Our target was a bacterial single-stranded DNA-binding protein, with this sequence: MNSVSLTGYLVANIESTEKGFVNFLLIAPRSASPGGTPRTDAIPCSCSGSEAAFAKAYLKKGSNIKVTGSIRVYGKEWCVNVNKISIGT

We began with this nanobody: EVQLVESGGGVVQPGGSLRLSCVASRIPFGLYFMAWYRQTPGNQRDWLATILFLSRTNYADSVKGRFTVSRDNAKNTVYLQMNSLRPEDTALYYCRDKINDYWGQGTLVTVSS

Predicted complex (target, then binder):
């Protein structure tokens, strides 16, 4: 099984490519330890097709979202290949 | 804090080539969304090229086929390979971290006969 579900926020606008991919960086908060500074993970996310169209129409810097998808590895890099985006409030 | 330092600019004849480097330090989220711009006096900065994760790239029509952006994550460096240079490519060249909205100080490229 290769399944990922994450919630987080965007710190920058999404980026589209000429080939129809949408790339964005999802900042996923970690649980803070007592007395420690909260940490985050920067999760590279990519989508195409209808989810790319949704991302272009609705996602911007500051958006809070949930993504589901799978991890894809490309040489020395990786991303979440997103198949569903849900906007939170 | 983020530091971006461009280098590799200089004077070159038309048709020549240069490779610019942008060395980044203390990038909070890595080199995921990096771009090159250029600026001539009295004008706004013009976007040239963007490199995203998975080595995905976009180019402005004016430089497509002549310029190539690349990245070496081990060295925290983004490159701009500029070929077939023209006098109109004379400008101050900047790299930009699009995630944190940081700019370098620029490196000057002069293309003159």
């Amino acid at each position: 099984m290769n399944s990922v579900s994450l919630t987080g926020y965007l710190v920058a606008n999404i980026e589209s490519t000429e080939k129809g991919f949408v790339n964005f960086l999802l900042i996923a908060p970690r649980s803070a330890s007592p007395g420690g500074t909260p940490r985050t993970d920067a999760i590279p996310c990519s989508c195409s097709g209808s989810e790319a169209a949704f991302a272009k129409a609705y996602l911007k810097k500051g958006s809070n979202i949930k993504v589901t998808g799978s991890i894809r590895v490309y040489g020395k890099e990786w991303c979440v290949n997103v198949n569903k985006i849900s906007i939170g409030t | 804090e983020v530091q971006l330092v461009e280098s590799g600019g200089g004077v070159v004849q038309p048709g020549g080539s240069l490779r610019l480097s942008c060395v980044a330090s203390r990038i909070p989220f890595g080199l995921y969304f990096m771009a090159w711009y250029r600026q001539t006096p009295g004008n706004q900065r013009d976007w040239l090229a963007t490199i995203l994760f998975l080595s995905r790239t976009n180019y402005a029509d004016s430089v497509k086929g002549r310029f190539t952006v690349s990245r070496d994550n081990a060295k925290n460096t983004v490159y701009l390979q500029m070929n077939s240079l023209r006098p109109e490519d004379t400008a101050l060249y900047y790299c930009r971290d699009k995630i944190n909205d940081y700019w370098g100080q620029g490196t000057l490229v002069t293309v003159s006969s």

Residues are numbered sequentially along each chain, without an antibody numbering scheme. Every structure and binding effect here was a model prediction, and experiments might tell a different story.

The nanobody sat mostly against the target's strands. In its CDR1, F29 and Y32 shared the target's L25, while F33 met the target's E15, N23 and F24. In CDR2, L52 lay against the target's E15 and N23, F53 covered a patch around the target's P44, and L54 reached the target's Y74 and E77. The binder's R56 hydrogen-bonded to the target's N23 and S46, and its N58 to the target's backbone. From CDR3, K98 formed a salt bridge with the target's E15, and I99 rested on the target's L25. This design was the current lead as the trials began.

## Trial 1: L54→N

Once L54→N was made in CDR2, the predicted interaction with the target was undermined. Leucine had rested against the target's Y74 and E77, with a backbone hydrogen bond to E77. Asparagine kept that bond and the Y74 contact but no longer lay against E77, which suggested that a polar amide filled this spot less well than a greasy side chain.

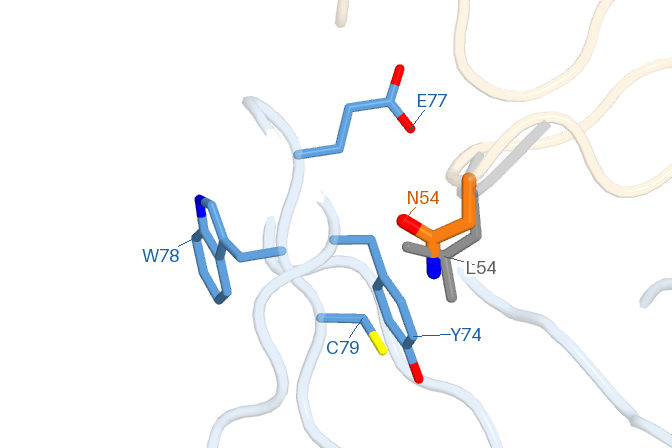
L54→N is shown near the target's Y74, E77, W78 and C79, with the old side chain gray, the new one orange and target residues blue. The close-ups each come from a single predicted structure, whose polar contacts are dashed; the discussion ignores those that don't recur across predictions.

## Trial 2: F33→W and L54→K

The interaction made by the variant with F33→W in CDR1 and L54→K in CDR2 lost predicted strength against the current lead. It could not be placed reliably, so we had no new contacts to read. Tryptophan may have crowded the target's E15, N23 and F24, or lysine may have been a poor substitute for leucine beside the target's Y74.

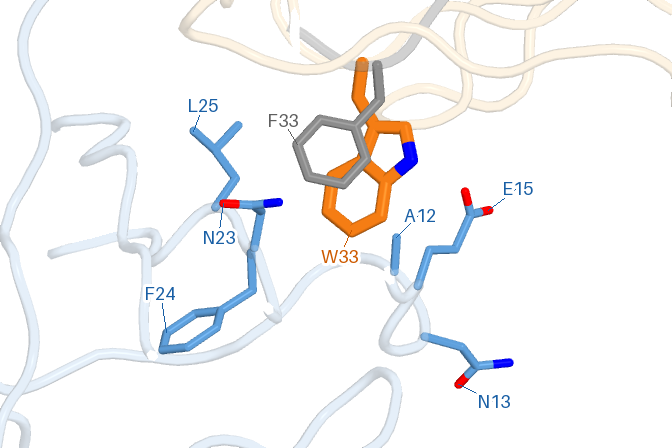
F33→W is shown with target residues including E15, N23 and F24.

## Trial 3: L54→K and K98→N

Predicted affinity for the variant with L54→K and, in CDR3, K98→N went down. Again the pose was uncertain. Asparagine lacked the charge for lysine's salt bridge to the target's E15, while position 54 traded a nonpolar side chain for a charged one. Either could have been responsible.

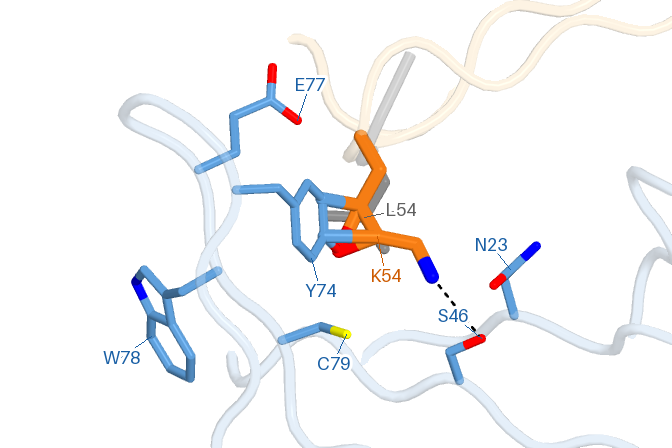
L54→K is shown with target residues including Y74, E77, W78 and C79.

## Trial 4: F33→L and L52→I

Once F33→L and L52→I were made, in CDR1 and CDR2, the modelled interaction was strengthened, and this became the current lead. The smaller L33 kept the target's E15 but gave up N23 and F24, while I52 met E15 and N23 just as leucine had.

Elsewhere, the binder's I99 gained the target's V11, while its F29, Y32 and F53 lost the target's A42, P44 and C79, respectively. Perhaps the aliphatic pair let the loops settle more comfortably, but the contacts offered no clear explanation, and neither edit could take the credit alone.

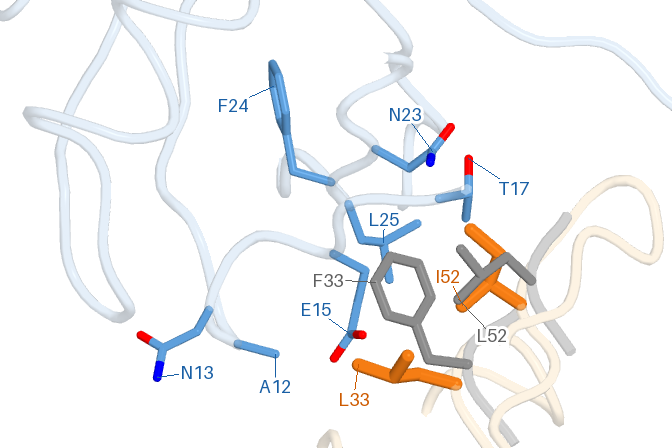
F33→L and L52→I are shown with target residues including E15, N23 and F24.

## Trial 5: L54→D

The interaction made by the L54→D variant lost a great deal of predicted strength, and no dependable pose emerged. In the current lead, leucine nestled among the target's Y74, E77, W78 and C79. Aspartate would have brought a negative charge next to E77 and taken away nonpolar surface, a likely double penalty.

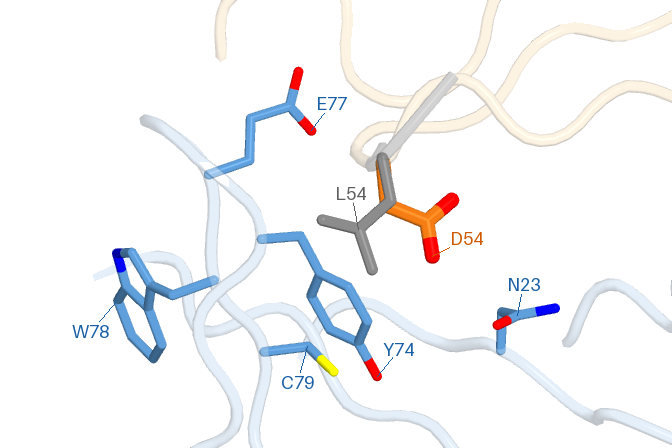
L54→D, laid onto the earlier design's pose, is shown near the target's Y74, E77, W78 and C79.

## Trial 6: Y32→L

Predicted affinity for the Y32→L variant went up, and we carried this CDR1 edit forward. Both tyrosine and leucine touched the target's L25, so the differences lay nearby: the binder's F29 regained the target's A42, its F53 reached the target's L25, and its R56 picked up the target's T17. A compact aliphatic side chain may have left its neighbours more room to close in.

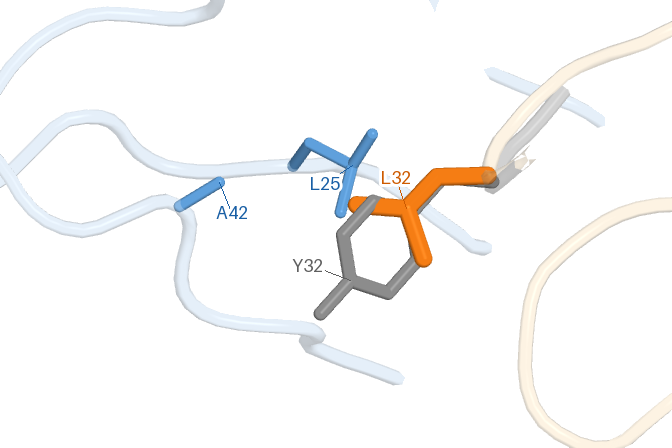
Y32→L is shown beside the target's L25 and A42.

## Trial 7: T57→N and N58→T

Once T57→N and N58→T were made in CDR2, the predicted interaction was severely undermined. T57 had only grazed the target's T17 and E18, and asparagine there found no lasting partner. At position 58, threonine merely brushed the target's E15 and S16, without asparagine's hydrogen bond to the S16 backbone. That missing bond was a plausible cause, though the edits were not separated.

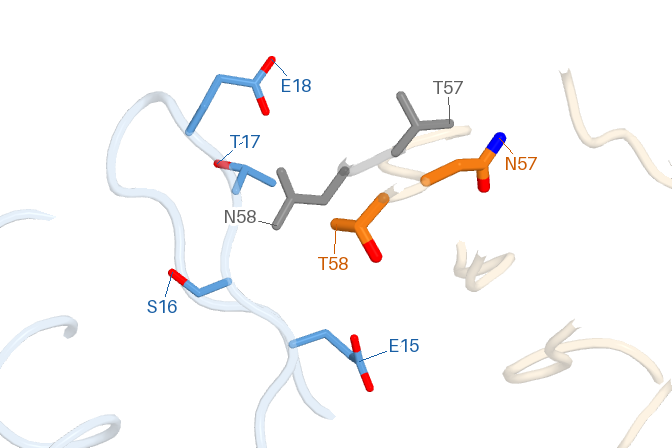
N58→T and T57→N are shown along the target's E15, S16, T17 and E18.

## Trial 8: L54→I and K98→L

The interaction made by the variant with L54→I and K98→L fell far below the current lead in predicted strength, and its placement was unreliable. Leucine at 98 could not form a salt bridge with the target's E15. Isoleucine at 54 stayed nonpolar, but it branches nearer the backbone and may have fitted poorly beside the target's Y74 and W78.

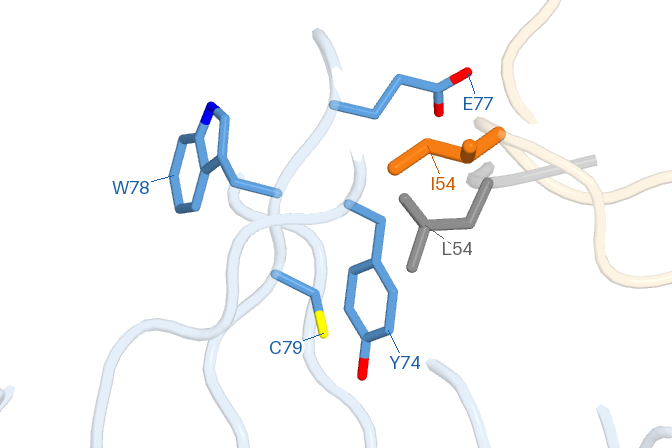
L54→I, laid onto the earlier design's pose, is shown near the target's Y74, E77, W78 and C79.

## Trial 9: L32→F

Predicted affinity for the L32→F variant went down. Phenylalanine still touched the target's L25, but the binder's F53 lost L25, its R56 lost the target's T17, and its N58 lost the bond to the target's S16. Both tyrosine and phenylalanine had now trailed leucine here, pointing to the bulk of the ring more than to tyrosine's hydroxyl.

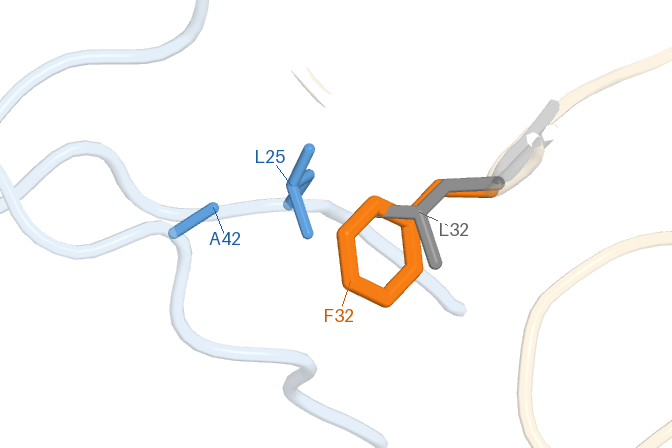
L32→F is shown beside the target's L25 and A42.

## Trial 10: K98→Y and D101→E

Once K98→Y and D101→E were made in CDR3, the modelled interaction was greatly weakened. Tyrosine gave up the salt bridge to the target's E15 and only skimmed the target's V11 and A12, and the binder's L33 lost E15 too. E101 formed a salt bridge with the target's K61, where aspartate had had no stable partner. That new charge pair apparently could not make up for the losses at E15.

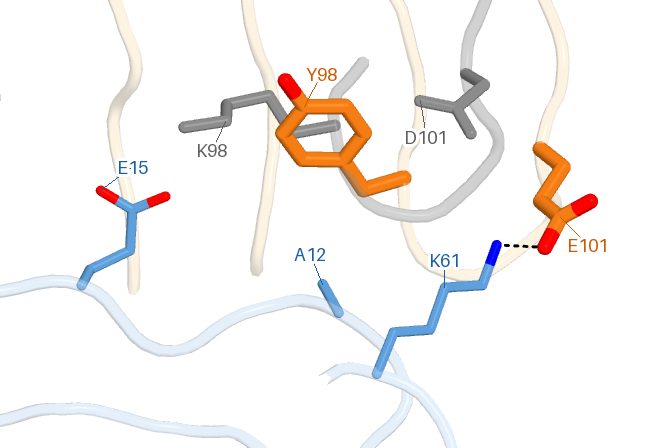
K98→Y and D101→E are shown with the target's A12, E15 and K61.

## Trial 11: F53→M and I99→M

The interaction made by the variant with F53→M in CDR2 and I99→M in CDR3 lost much of its predicted strength. M53 kept the target's L25 and P44 but lost N23, and M99 kept the target's V11 but lost L25. The binder's S55 gained a hydrogen bond to the target's E77, and its R56 leaned on the target's N23. Even so, flexible methionines seemed to cover this surface less well than the ring and branched chain they replaced.

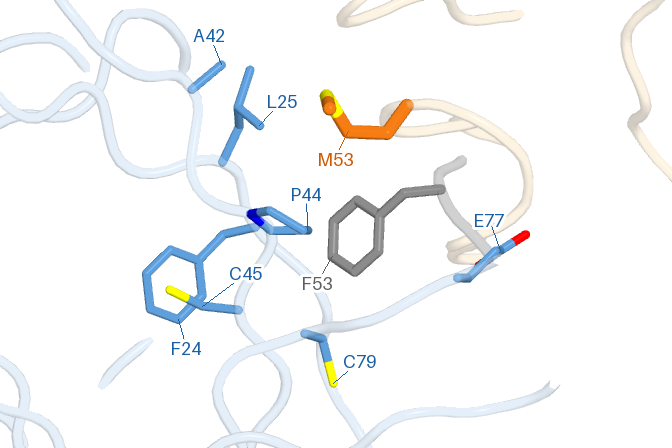
F53→M is shown with target residues including L25, P44, C45 and C79.

## Trial 12: T50→V

Predicted affinity for the T50→V variant stayed about the same, and the current lead kept its threonine. Both side chains made only glancing contact with the target's E15. They are similar in shape, so the hydroxyl at this CDR2 position probably contributed little.

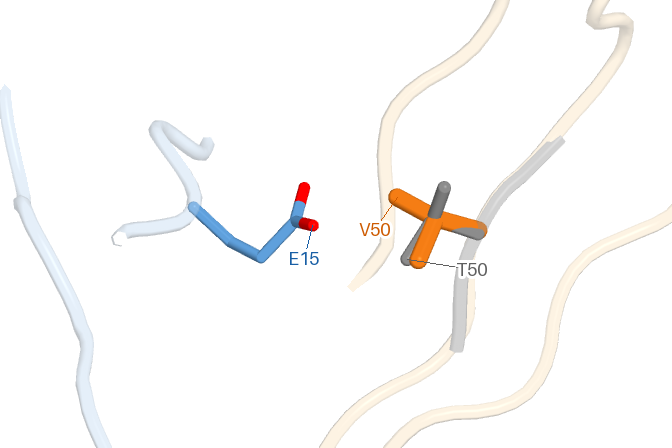
T50→V is shown beside the target's E15.

## Trial 13: S55→G and T57→S

Once S55→G and T57→S were made in CDR2, the predicted interaction was sharply weakened. Position 55 still only grazed the target's E77, and position 57 lost its faint contact with the target's T17 and E18. The binder's framework R71 gained a salt bridge to E77, while its I99 lost the target's V11. These modest changes hardly explained so large a drop, though glycine may have loosened the loop.

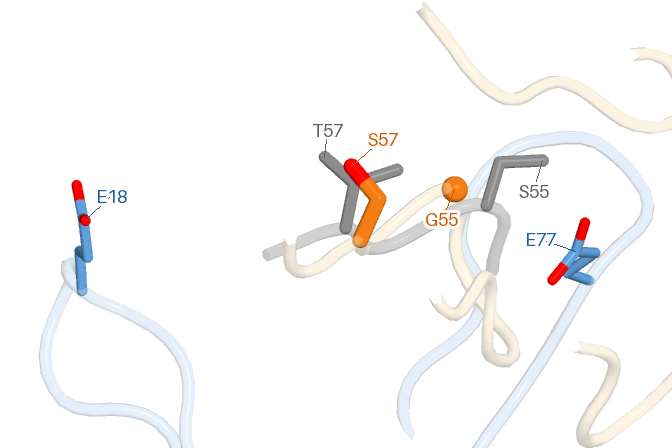
T57→S and S55→G are shown with the target's E18 and E77.

## Trial 14: L54→M

The interaction made by the L54→M variant lost predicted strength against the current lead. Methionine kept the target's Y74, E77 and W78, along with the backbone hydrogen bond, but lost C79. The binder's F53 picked up C79 instead, and its R71 paired with E77. Being nonpolar was apparently not enough at position 54; leucine's shape seemed to matter too.

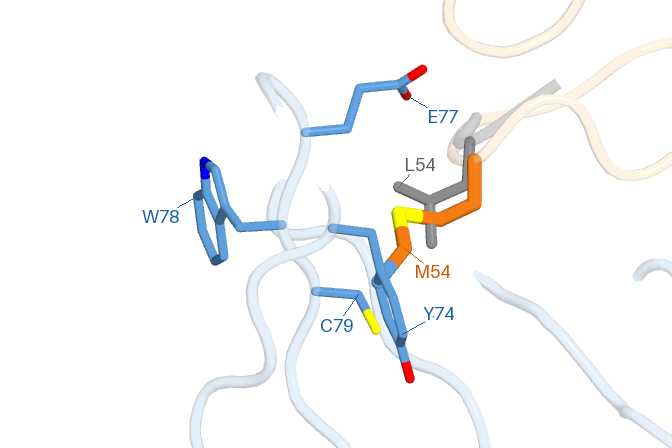
L54→M is shown among the target's Y74, E77, W78 and C79.

## Trial 15: T57→W and Y59→Q

Predicted affinity for the variant with T57→W and Y59→Q went up, and this CDR2 pair joined the current lead. Despite its size, W57 only brushed the target's T17 and E18, as threonine had, and Q59 lost tyrosine's light touch on E18. The binder's F53 gained the target's C79. An indirect effect on the loop was possible, but the contacts left the improvement largely unexplained.

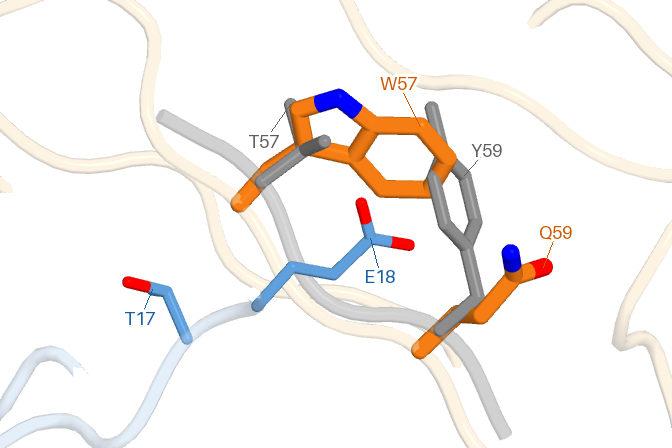
T57→W and Y59→Q are shown beside the target's T17 and E18.

## Trial 16: F53→Y and L54→M

Once F53→Y and L54→M were made, the predicted interaction was badly undermined, and the pose shifted. Phenylalanine had spanned the target's N23, L25, P44, C45 and C79, whereas tyrosine held only P44. M54 touched only the target's E77, without the backbone bond.

The binder's W47 found the target's E15, and its I52 the target's F24 and L25, but in CDR1, F29, L32 and L33 lost the target's I27, L25 and E15, respectively. L54→M alone had cost less in an earlier lead, so the added hydroxyl may have been hard to accommodate on this largely nonpolar patch.

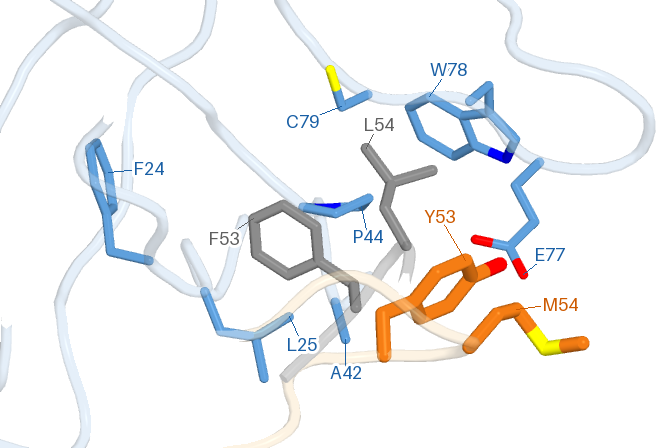
F53→Y and L54→M are shown with target residues including L25, P44, E77 and C79.

## Trial 17: S55→N and N100→Y

The interaction made by the variant with S55→N in CDR2 and N100→Y in CDR3 dropped steeply in predicted strength. Position 55 still just skimmed the target's E77, and position 100 had no lasting target contact before or after. The binder's F53 lost the target's C79, while its N58 gained the target's T17 and its R71 paired with E77. The contacts gave little reason for so large a loss.

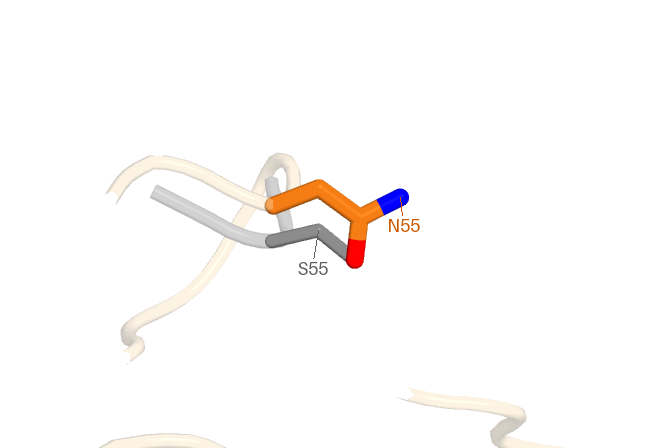
S55→N is shown, with no target residue close enough to be drawn.

## What the target wanted

The best design overall came from trial 15 and carried Y32→L, F33→L, L52→I, T57→W and Y59→Q. It was predicted to bind far better than the start, with a confidently modelled interface.

Its sequence was: EVQLVESGGGVVQPGGSLRLSCVASRIPFGLLLMAWYRQTPGNQRDWLATIIFLSRWNQADSVKGRFTVSRDNAKNTVYLQMNSLRPEDTALYYCRDKINDYWGQGTLVTVSS

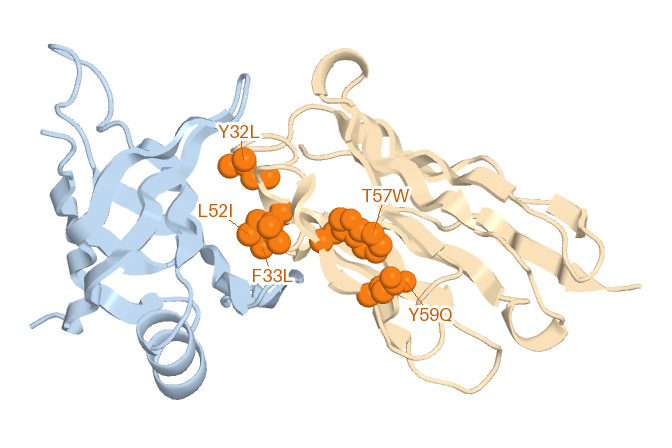
The whole final complex is shown with the target pale blue, the binder pale orange and the side chains that differ from the start as orange spheres.

The predictions favored an interface centred on CDR2, with phenylalanine at binder position 53 over the target's L25, P44 and C79, and leucine at 54 against the target's Y74, E77 and C79. Near the target's L25, they preferred leucine to an aromatic ring at 32, with the binder's F29 and I99 supplying further nonpolar contact. L33 with I52, and W57 with Q59, were supported only as pairs.

Among the binder's polar residues, the predictions favored keeping K98 opposite the target's E15 and N58 on the target's S16 backbone, although neither was edited alone. The binder's R56 still hydrogen-bonded to the target's N23 and S46, but was never varied.

They argued against replacing L54, particularly with an acid, and against edit pairs that removed F53 or K98. Even lightly engaged positions such as 55 called for caution, and new salt bridges at the edge did not rescue variants. What this target seemed to want was well-fitted nonpolar side chains with the existing polar anchors intact.